The target was the probable endoribonuclease MazF2 from Mycobacterium tuberculosis.

Target sequence: MRRGELWFAATPGGDRPVLVLTRDPVADRIGAVVVVALTRTRRGLVSELELTAVENRVPSDCVVNFDNIHTLPRTAFRRRITRLSPARLHEACQTLRASTGC

Starting antibody Fv, each chain numbered sequentially: VH: EVQLLESGGGLVQPGGSLRLSCAASGFTLSYYAMSWVRQAPGKGLEWVSSIDSSGGSTYYADSVKGRFTISRDNSKNTLYLQMNSLRAEDTAVYYCARTPPPSSSASYALDVWGQGTTVTVSS VL: QAVLTQPASLSASPGASASLTCTLRSGISARRYYIYWYQQKPGSPPQYLLRYVSDYNKQQGSGVPSRFSGSKDASANAGILLISGLQSEDEADYYCMIYLDDKRVFGGGTKLTVL

Folding the sequences together gives this model.
Amino acid sequence: MRRGELWFAATPGGDRPVLVLTRDPVADRIGAVVVVALTRTRRGLVSELELTAVENRVPSDCVVNFDNIHTLPRTAFRRRITRLSPARLHEACQTLRASTGC
Amino acid sequence: EVQLLESGGGLVQPGGSLRLSCAASGFTLSYYAMSWVRQAPGKGLEWVSSIDSSGGSTYYADSVKGRFTISRDNSKNTLYLQMNSLRAEDTAVYYCARTPPPSSSASYALDVWGQGTTVTVSS
Amino acid sequence: QAVLTQPASLSASPGASASLTCTLRSGISARRYYIYWYQQKPGSPPQYLLRYVSDYNKQQGSGVPSRFSGSKDASANAGILLISGLQSEDEADYYCMIYLDDKRVFGGGTKLTVL
């Protein structure tokens, strides 16, 4: 898996789509990939990035929920869904900063 | 030129029904989430309903849930609002409005509005 | 208790600045939500002005002059629409909006008079 990809993965909250944030998931890093879970409920929070089926090639409209960050082993990743454009990934980084206060 | 044009308003008795239409021109409706917003005479704006770009998800204000149905026909570039069991408090100007795609950094905004169509519910 | 509260009216002089407030209900933190602003002139539909989160995350509506800007007042739990260099055409009703749990919620609106 690579940064900016969406995958179905096993998270502590169950199997769900996640966004990969780790810049080089194939680098010499031991076993842990930083991801953010997608959710279908849109609370309207500044910590959420909206995705749509039409624009982002996701199965249905949803949000990347940056209040729901995990580190997952590579064995947790089941199948690739799509990859965000560079522009959308840049917005994801801005949303992460809003969520964390950085 | 991007435009939205509502139609189908009129005078109806309580308990009656109306179907509003919103014709889009200058853009492809299927890329946009859409909403209905109403404004009673001399009052503020009230969100009524929204529908996602594919039509798969619909949302309603509590005041209209179960009575109103939002729908879209992307092949006709048209948004609809079916209003049943109408009440006096439904009297308003009804606007359709467009939400830009998330890539425009204006998610959930209502960036383009129609001119509105007037619904009057009176005996 | 209303989700969004706006003062009913505000007056300001041409060339001055106006600050329009949009206060969120206790329990809903203004710093956690995008705040959207709309202008409505008599006899016309509303127009989208801007969305504000922070100075690094904001978006101006198409054709909206830069003298319209957003901010937040965390101590007041409020969003603010700032209009600088007031002109007579800025006399209008102004609505704030938030997206909250799959619904849109408008404030009651503020009538701005430019005297």

All structures and binding effects described here were computed, not measured.

The verdict on asparagine in place of light Asp101 was reduced predicted binding. This CDR-L3 residue hydrogen-bonded to target Arg43 backbone to backbone, and the amide kept that bond. The differences lay in the heavy chain, where CDR-H2 gained bonds to target Pro59 and Asp61, while heavy Tyr31 and Ser103 let go of target Val54 and Glu55. That may have been a poor trade.

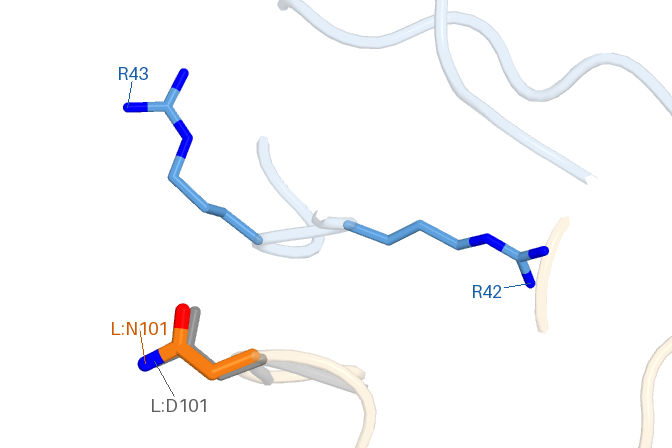
Asparagine (orange) in place of light Asp101 (gray), with target Arg42 and Arg43 in blue. Each close-up shows one of several predicted models, with close polar atoms joined by dashes; the text goes by what most predictions agree on, which may be fewer bonds.

Leucine in place of light Arg32 yielded a binder expected to grip less firmly than the working design. The CDR-L1 arginine, although close to the like charge of target Arg43, had lain against target Leu45, paired backbones with Val46 and formed a salt bridge with Asp67. Leucine could not make that bridge, but the complex was too uncertain to establish the cause.

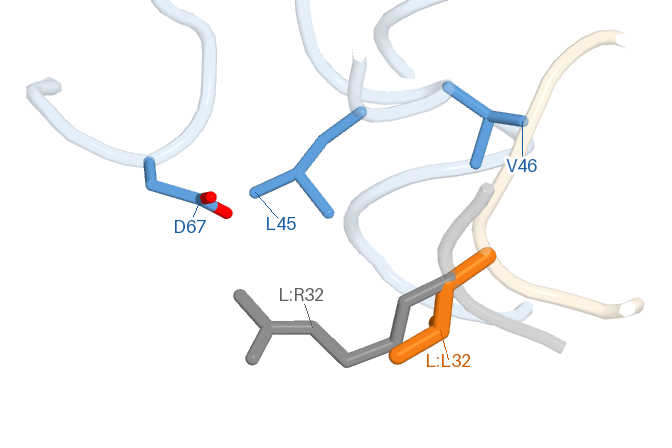
Leucine in place of light Arg32, with target Leu45, Val46 and Asp67.

Per the model, histidine in place of heavy Pro102 probably lowered affinity. The CDR-H3 proline had rested on target Glu50 and Thr52. Histidine reached target Leu49 and hydrogen-bonded to Arg88 and the Glu50 backbone, but heavy Ser103 lost its backbone bond to target Glu55, and light Arg32 came off target Leu45. Proline's hold on the loop's shape may have mattered more than the added contacts.

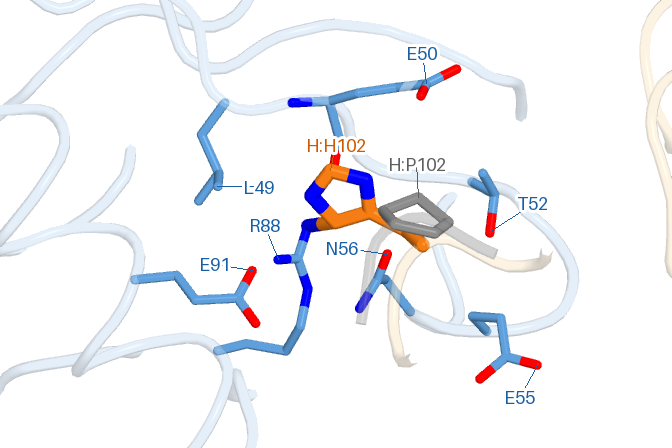
Histidine in place of heavy Pro102, with target residues including Leu49, Glu50, Thr52 and Arg88.

The takeaway for tyrosine in place of heavy Pro101 was that predicted binding deteriorated sharply. This proline had only grazed target Glu55, so there was little direct contact to lose, and the variant could not be placed reliably. Perhaps a bulky, rigid ring did not fit this part of CDR-H3.

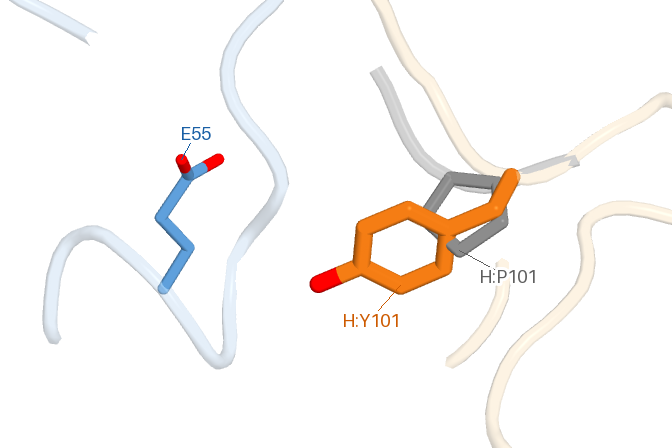
Tyrosine in place of heavy Pro101, with target Glu55.

For tryptophan in place of light Tyr34, the computed verdict was greatly reduced binding. The CDR-L1 tyrosine had covered target Leu45 and Val46, a hydrophobic stretch of loop. No dependable arrangement emerged with tryptophan, which suggested that the site had little room for a larger ring.

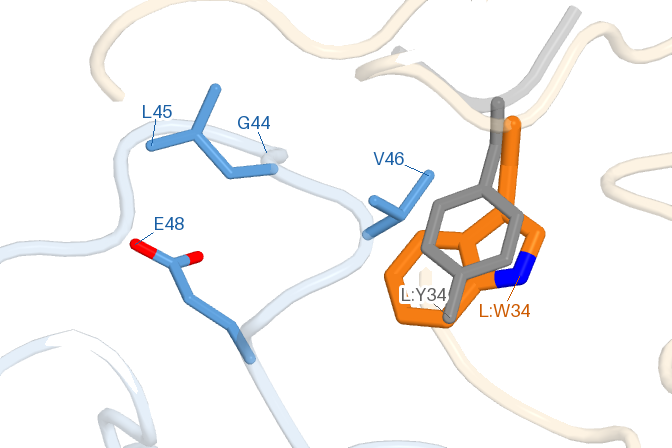
Tryptophan in place of light Tyr34, with target Gly44, Leu45, Val46 and Glu48.

Glutamate in place of light Tyr99 gave a variant predicted to hold the target less firmly. The CDR-L3 ring had leaned on target Arg42 and Gly44. Glutamate kept the Gly44 contact and formed a salt bridge with Arg42, but the charge pair apparently did not repay the lost aromatic surface and the cost of stripping water from a carboxylate.

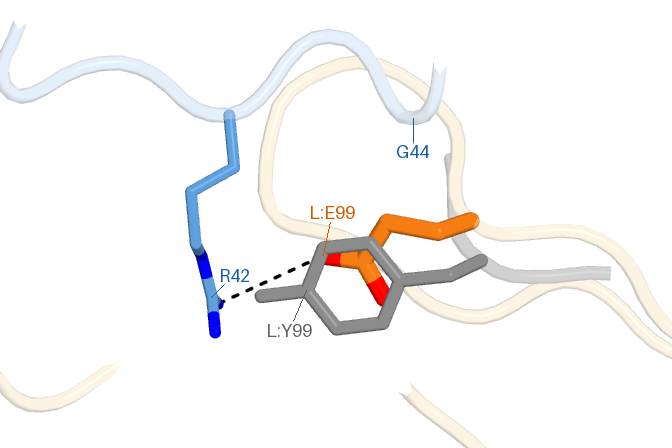
Glutamate in place of light Tyr99, with target Arg42 and Gly44.

The next variant combined methionine in place of heavy Ser30, tyrosine in place of heavy Ser103, glutamate in place of heavy Tyr108 and phenylalanine in place of light Tyr33. By the model's account, it probably lowered affinity a great deal. Heavy Ser30 had only brushed target Val54, but heavy Ser103 had bonded to target Glu55, heavy Tyr108 had contacted target Arg42 and Glu50, and light Tyr33 had covered target Gly44 and Leu45. An acid beside Glu50 could have been repelled, though without a trustworthy structure or separate tests no single change could be blamed.

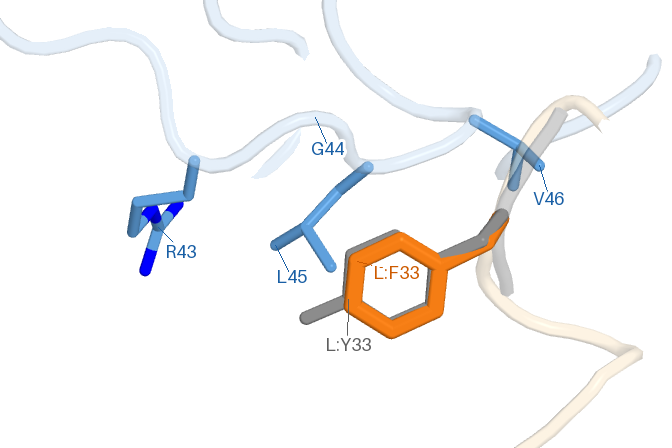
Phenylalanine in place of light Tyr33, with target Arg43, Gly44, Leu45 and Val46.

With isoleucine in place of light Arg31, glutamate in place of light Tyr33, serine in place of light Tyr34 and glutamate in place of light Asp101, the takeaway was a steep fall in predicted binding. Light Arg31 had been marginal at target Val46, and light Asp101 had bound through its backbone. Removing both tyrosines from target Gly44, Leu45 and Val46 therefore seemed the likeliest cause, although the changes were not separated and the new placement was unreliable.

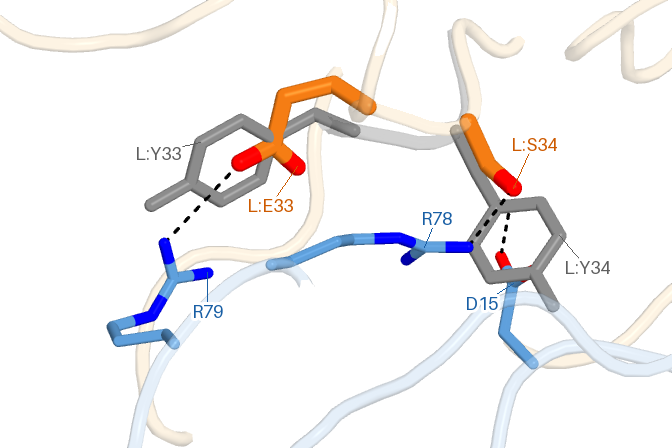
Glutamate and serine in place of light Tyr33 and Tyr34, with the old binder laid onto the new pose and target Asp15, Arg78 and Arg79 drawn.

The verdict on arginine in place of heavy Pro101, glutamate in place of heavy Ser104, glycine in place of light Arg31 and asparagine in place of light Asp101 was greatly improved predicted binding. All four entered the working design. Heavy Arg101 now lay against target Glu55, bringing a flexible, positive side chain to an acid that proline had hardly reached. Heavy Glu104, like the serine, made no lasting contact, light Gly31 stayed at the fringe of target Val46, and light Asn101 kept the backbone bond to target Arg43. These modest differences did not explain so large a gain. The arginine was a plausible contributor but was never tested alone, and the asparagine alone had been unfavorable.

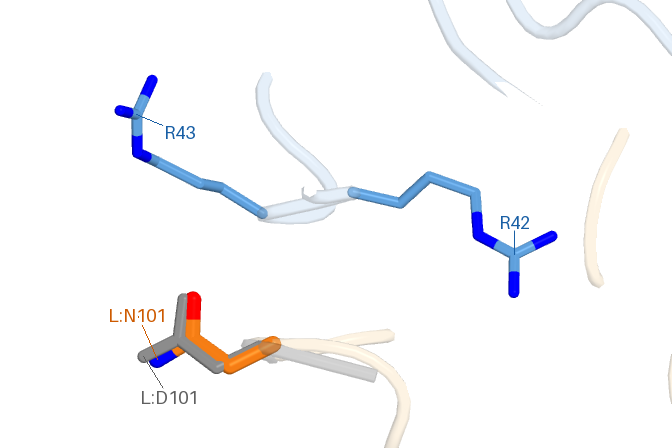
Asparagine in place of light Asp101, with target Arg42 and Arg43.

Phenylalanine in place of light Tyr99 yielded a binder expected to grip slightly more firmly, and it was kept. The ring stayed on target Arg42 while the Gly44 contact lapsed. Together with the earlier glutamate, this suggested that the position needed its aromatic face and could spare the hydroxyl.

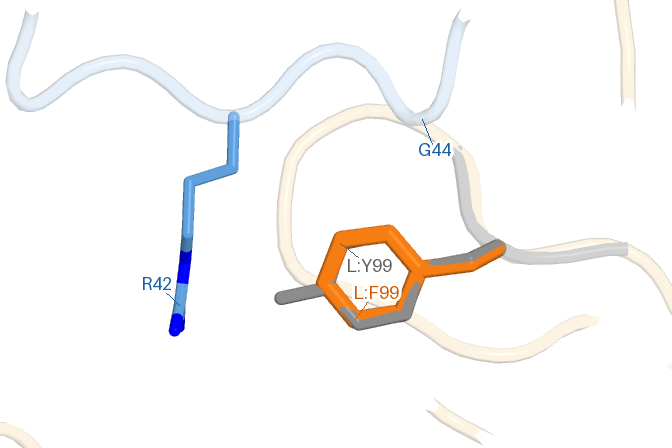
Phenylalanine in place of light Tyr99, with target Arg42 and Gly44.

Per the model, tyrosine in place of heavy Ser53 probably weakened affinity. In the working design, this CDR-H2 serine bonded to target Asp61 through both backbone and side chain. Tyrosine gave up those bonds, spreading over target Glu50, Thr52 and Asp61 and bonding to Glu50. Heavy Ser54 took over the bonds to Asp61, but heavy Tyr31 and Asp52 lost their packing against target Val54 and Asp61, as though the ring had pushed them away.

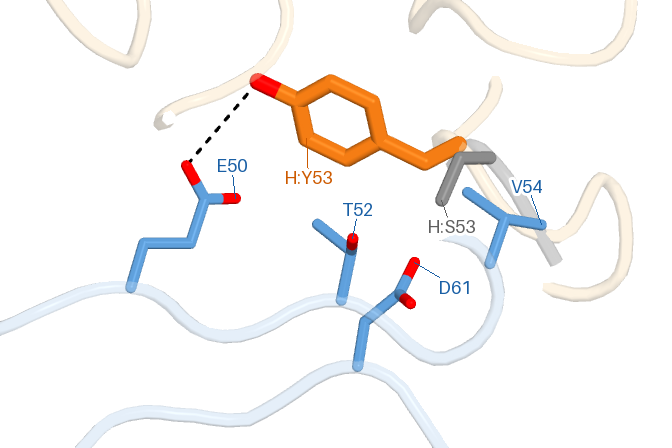
Tyrosine in place of heavy Ser53, with target Glu50, Thr52, Val54 and Asp61.

For valine in place of heavy Ser53, glutamate in place of heavy Tyr59, aspartate in place of heavy Pro102 and methionine in place of light Arg32, the takeaway was that computed binding deteriorated. Valine added packing but lost the side-chain bond to target Asp61, glutamate lost a faint contact with target Arg42, and methionine preserved the contacts with target Leu45 and Val46. Aspartate gained hydrogen bonds and a salt bridge to target Arg88, yet sat near the like charge of target Glu55, and heavy Ser103 again lost its backbone bond there. This echoed the histidine variant without isolating the cause.

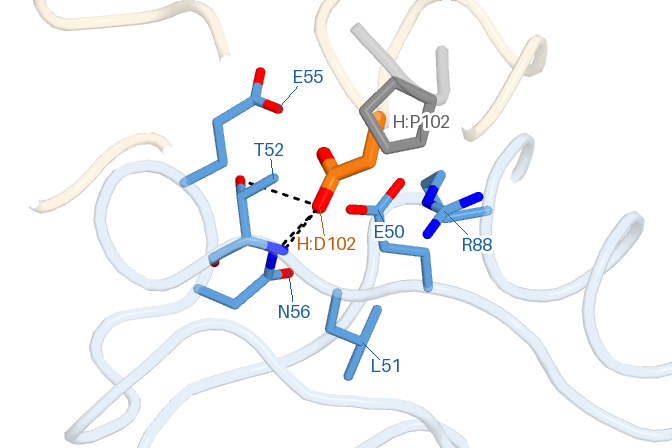
Aspartate in place of heavy Pro102, with target residues including Thr52, Glu55, Asn56 and Arg88.

The verdict on asparagine in place of heavy Ser107 was essentially unchanged predicted binding, and serine stayed. Asparagine still touched target Glu50 but lost the hydrogen bond to it, while heavy Ser53 picked up target Val54. Either that bond was worth little or the new contact offset its loss.

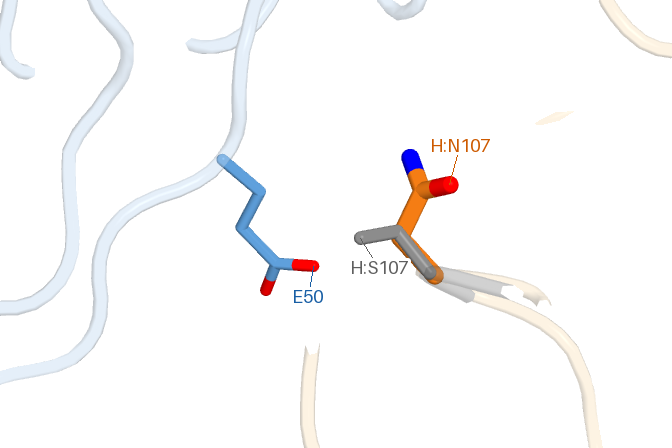
Asparagine in place of heavy Ser107, with target Glu50.

Tryptophan in place of heavy Tyr108 produced a binder predicted to grip more firmly, and it became the working design. The CDR-H3 tyrosine had by then been resting only on target Glu50. The indole spanned target Arg42, Gly44, Glu50 and Val63 and hydrogen-bonded to Glu50, so a broader ring with a donor seemed to suit this partly polar surface. Heavy Arg101 also regained its contact with target Glu55, which had slipped, and light Tyr34 bonded to the backbone of target Glu48.

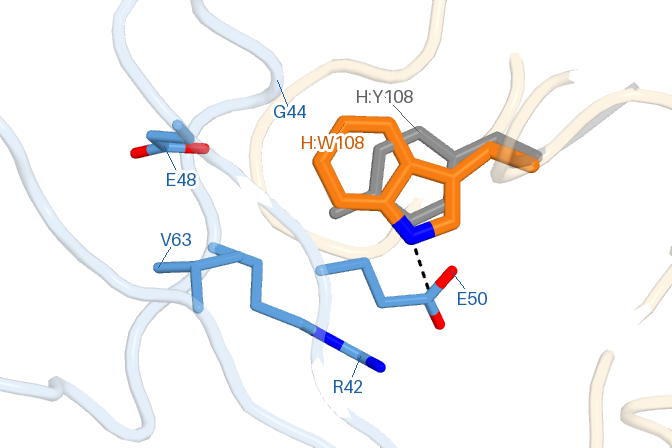
Tryptophan in place of heavy Tyr108, with target Arg42, Gly44, Glu48, Glu50 and Val63.

That variant was the best overall, with a confidently modelled interface and far better predicted binding than the start. It carried heavy Arg101, Glu104 and Trp108 and light Gly31, Phe99 and Asn101.

Final sequence: VH: EVQLLESGGGLVQPGGSLRLSCAASGFTLSYYAMSWVRQAPGKGLEWVSSIDSSGGSTYYADSVKGRFTISRDNSKNTLYLQMNSLRAEDTAVYYCARTPRPSESASWALDVWGQGTTVTVSS VL: QAVLTQPASLSASPGASASLTCTLRSGISAGRYYIYWYQQKPGSPPQYLLRYVSDYNKQQGSGVPSRFSGSKDASANAGILLISGLQSEDEADYYCMIFLNDKRVFGGGTKLTVL

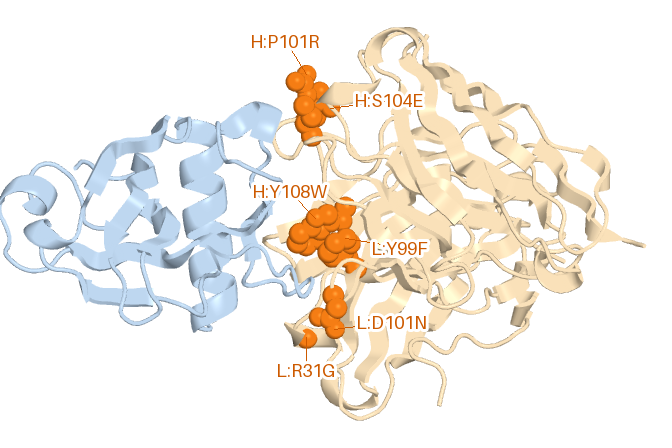
The final complex, with the target pale blue, the binder pale orange and the changed side chains as orange spheres.

Taken together, the predictions favored aromatic cover for the target loop from Arg42 to Val46: tyrosines at light 33 and 34, phenylalanine at light 99, and tryptophan at heavy 108 reaching across to target Glu50. Light 32, 101 and 102 held the same loop through backbone bonds. On the acidic surface of target Glu50, Glu55 and Asp61, the predictions favored proline at heavy 102 and small hydrogen-bonding residues at heavy 53, 103 and 107, with arginine at heavy 101 supported only as part of a group. They argued against tryptophan at light 34, tyrosine at heavy 53 or 101, leucine at light 32 and trading interface rings for acids. Extra contacts were no guarantee of better predicted binding, especially when existing ones were lost in exchange.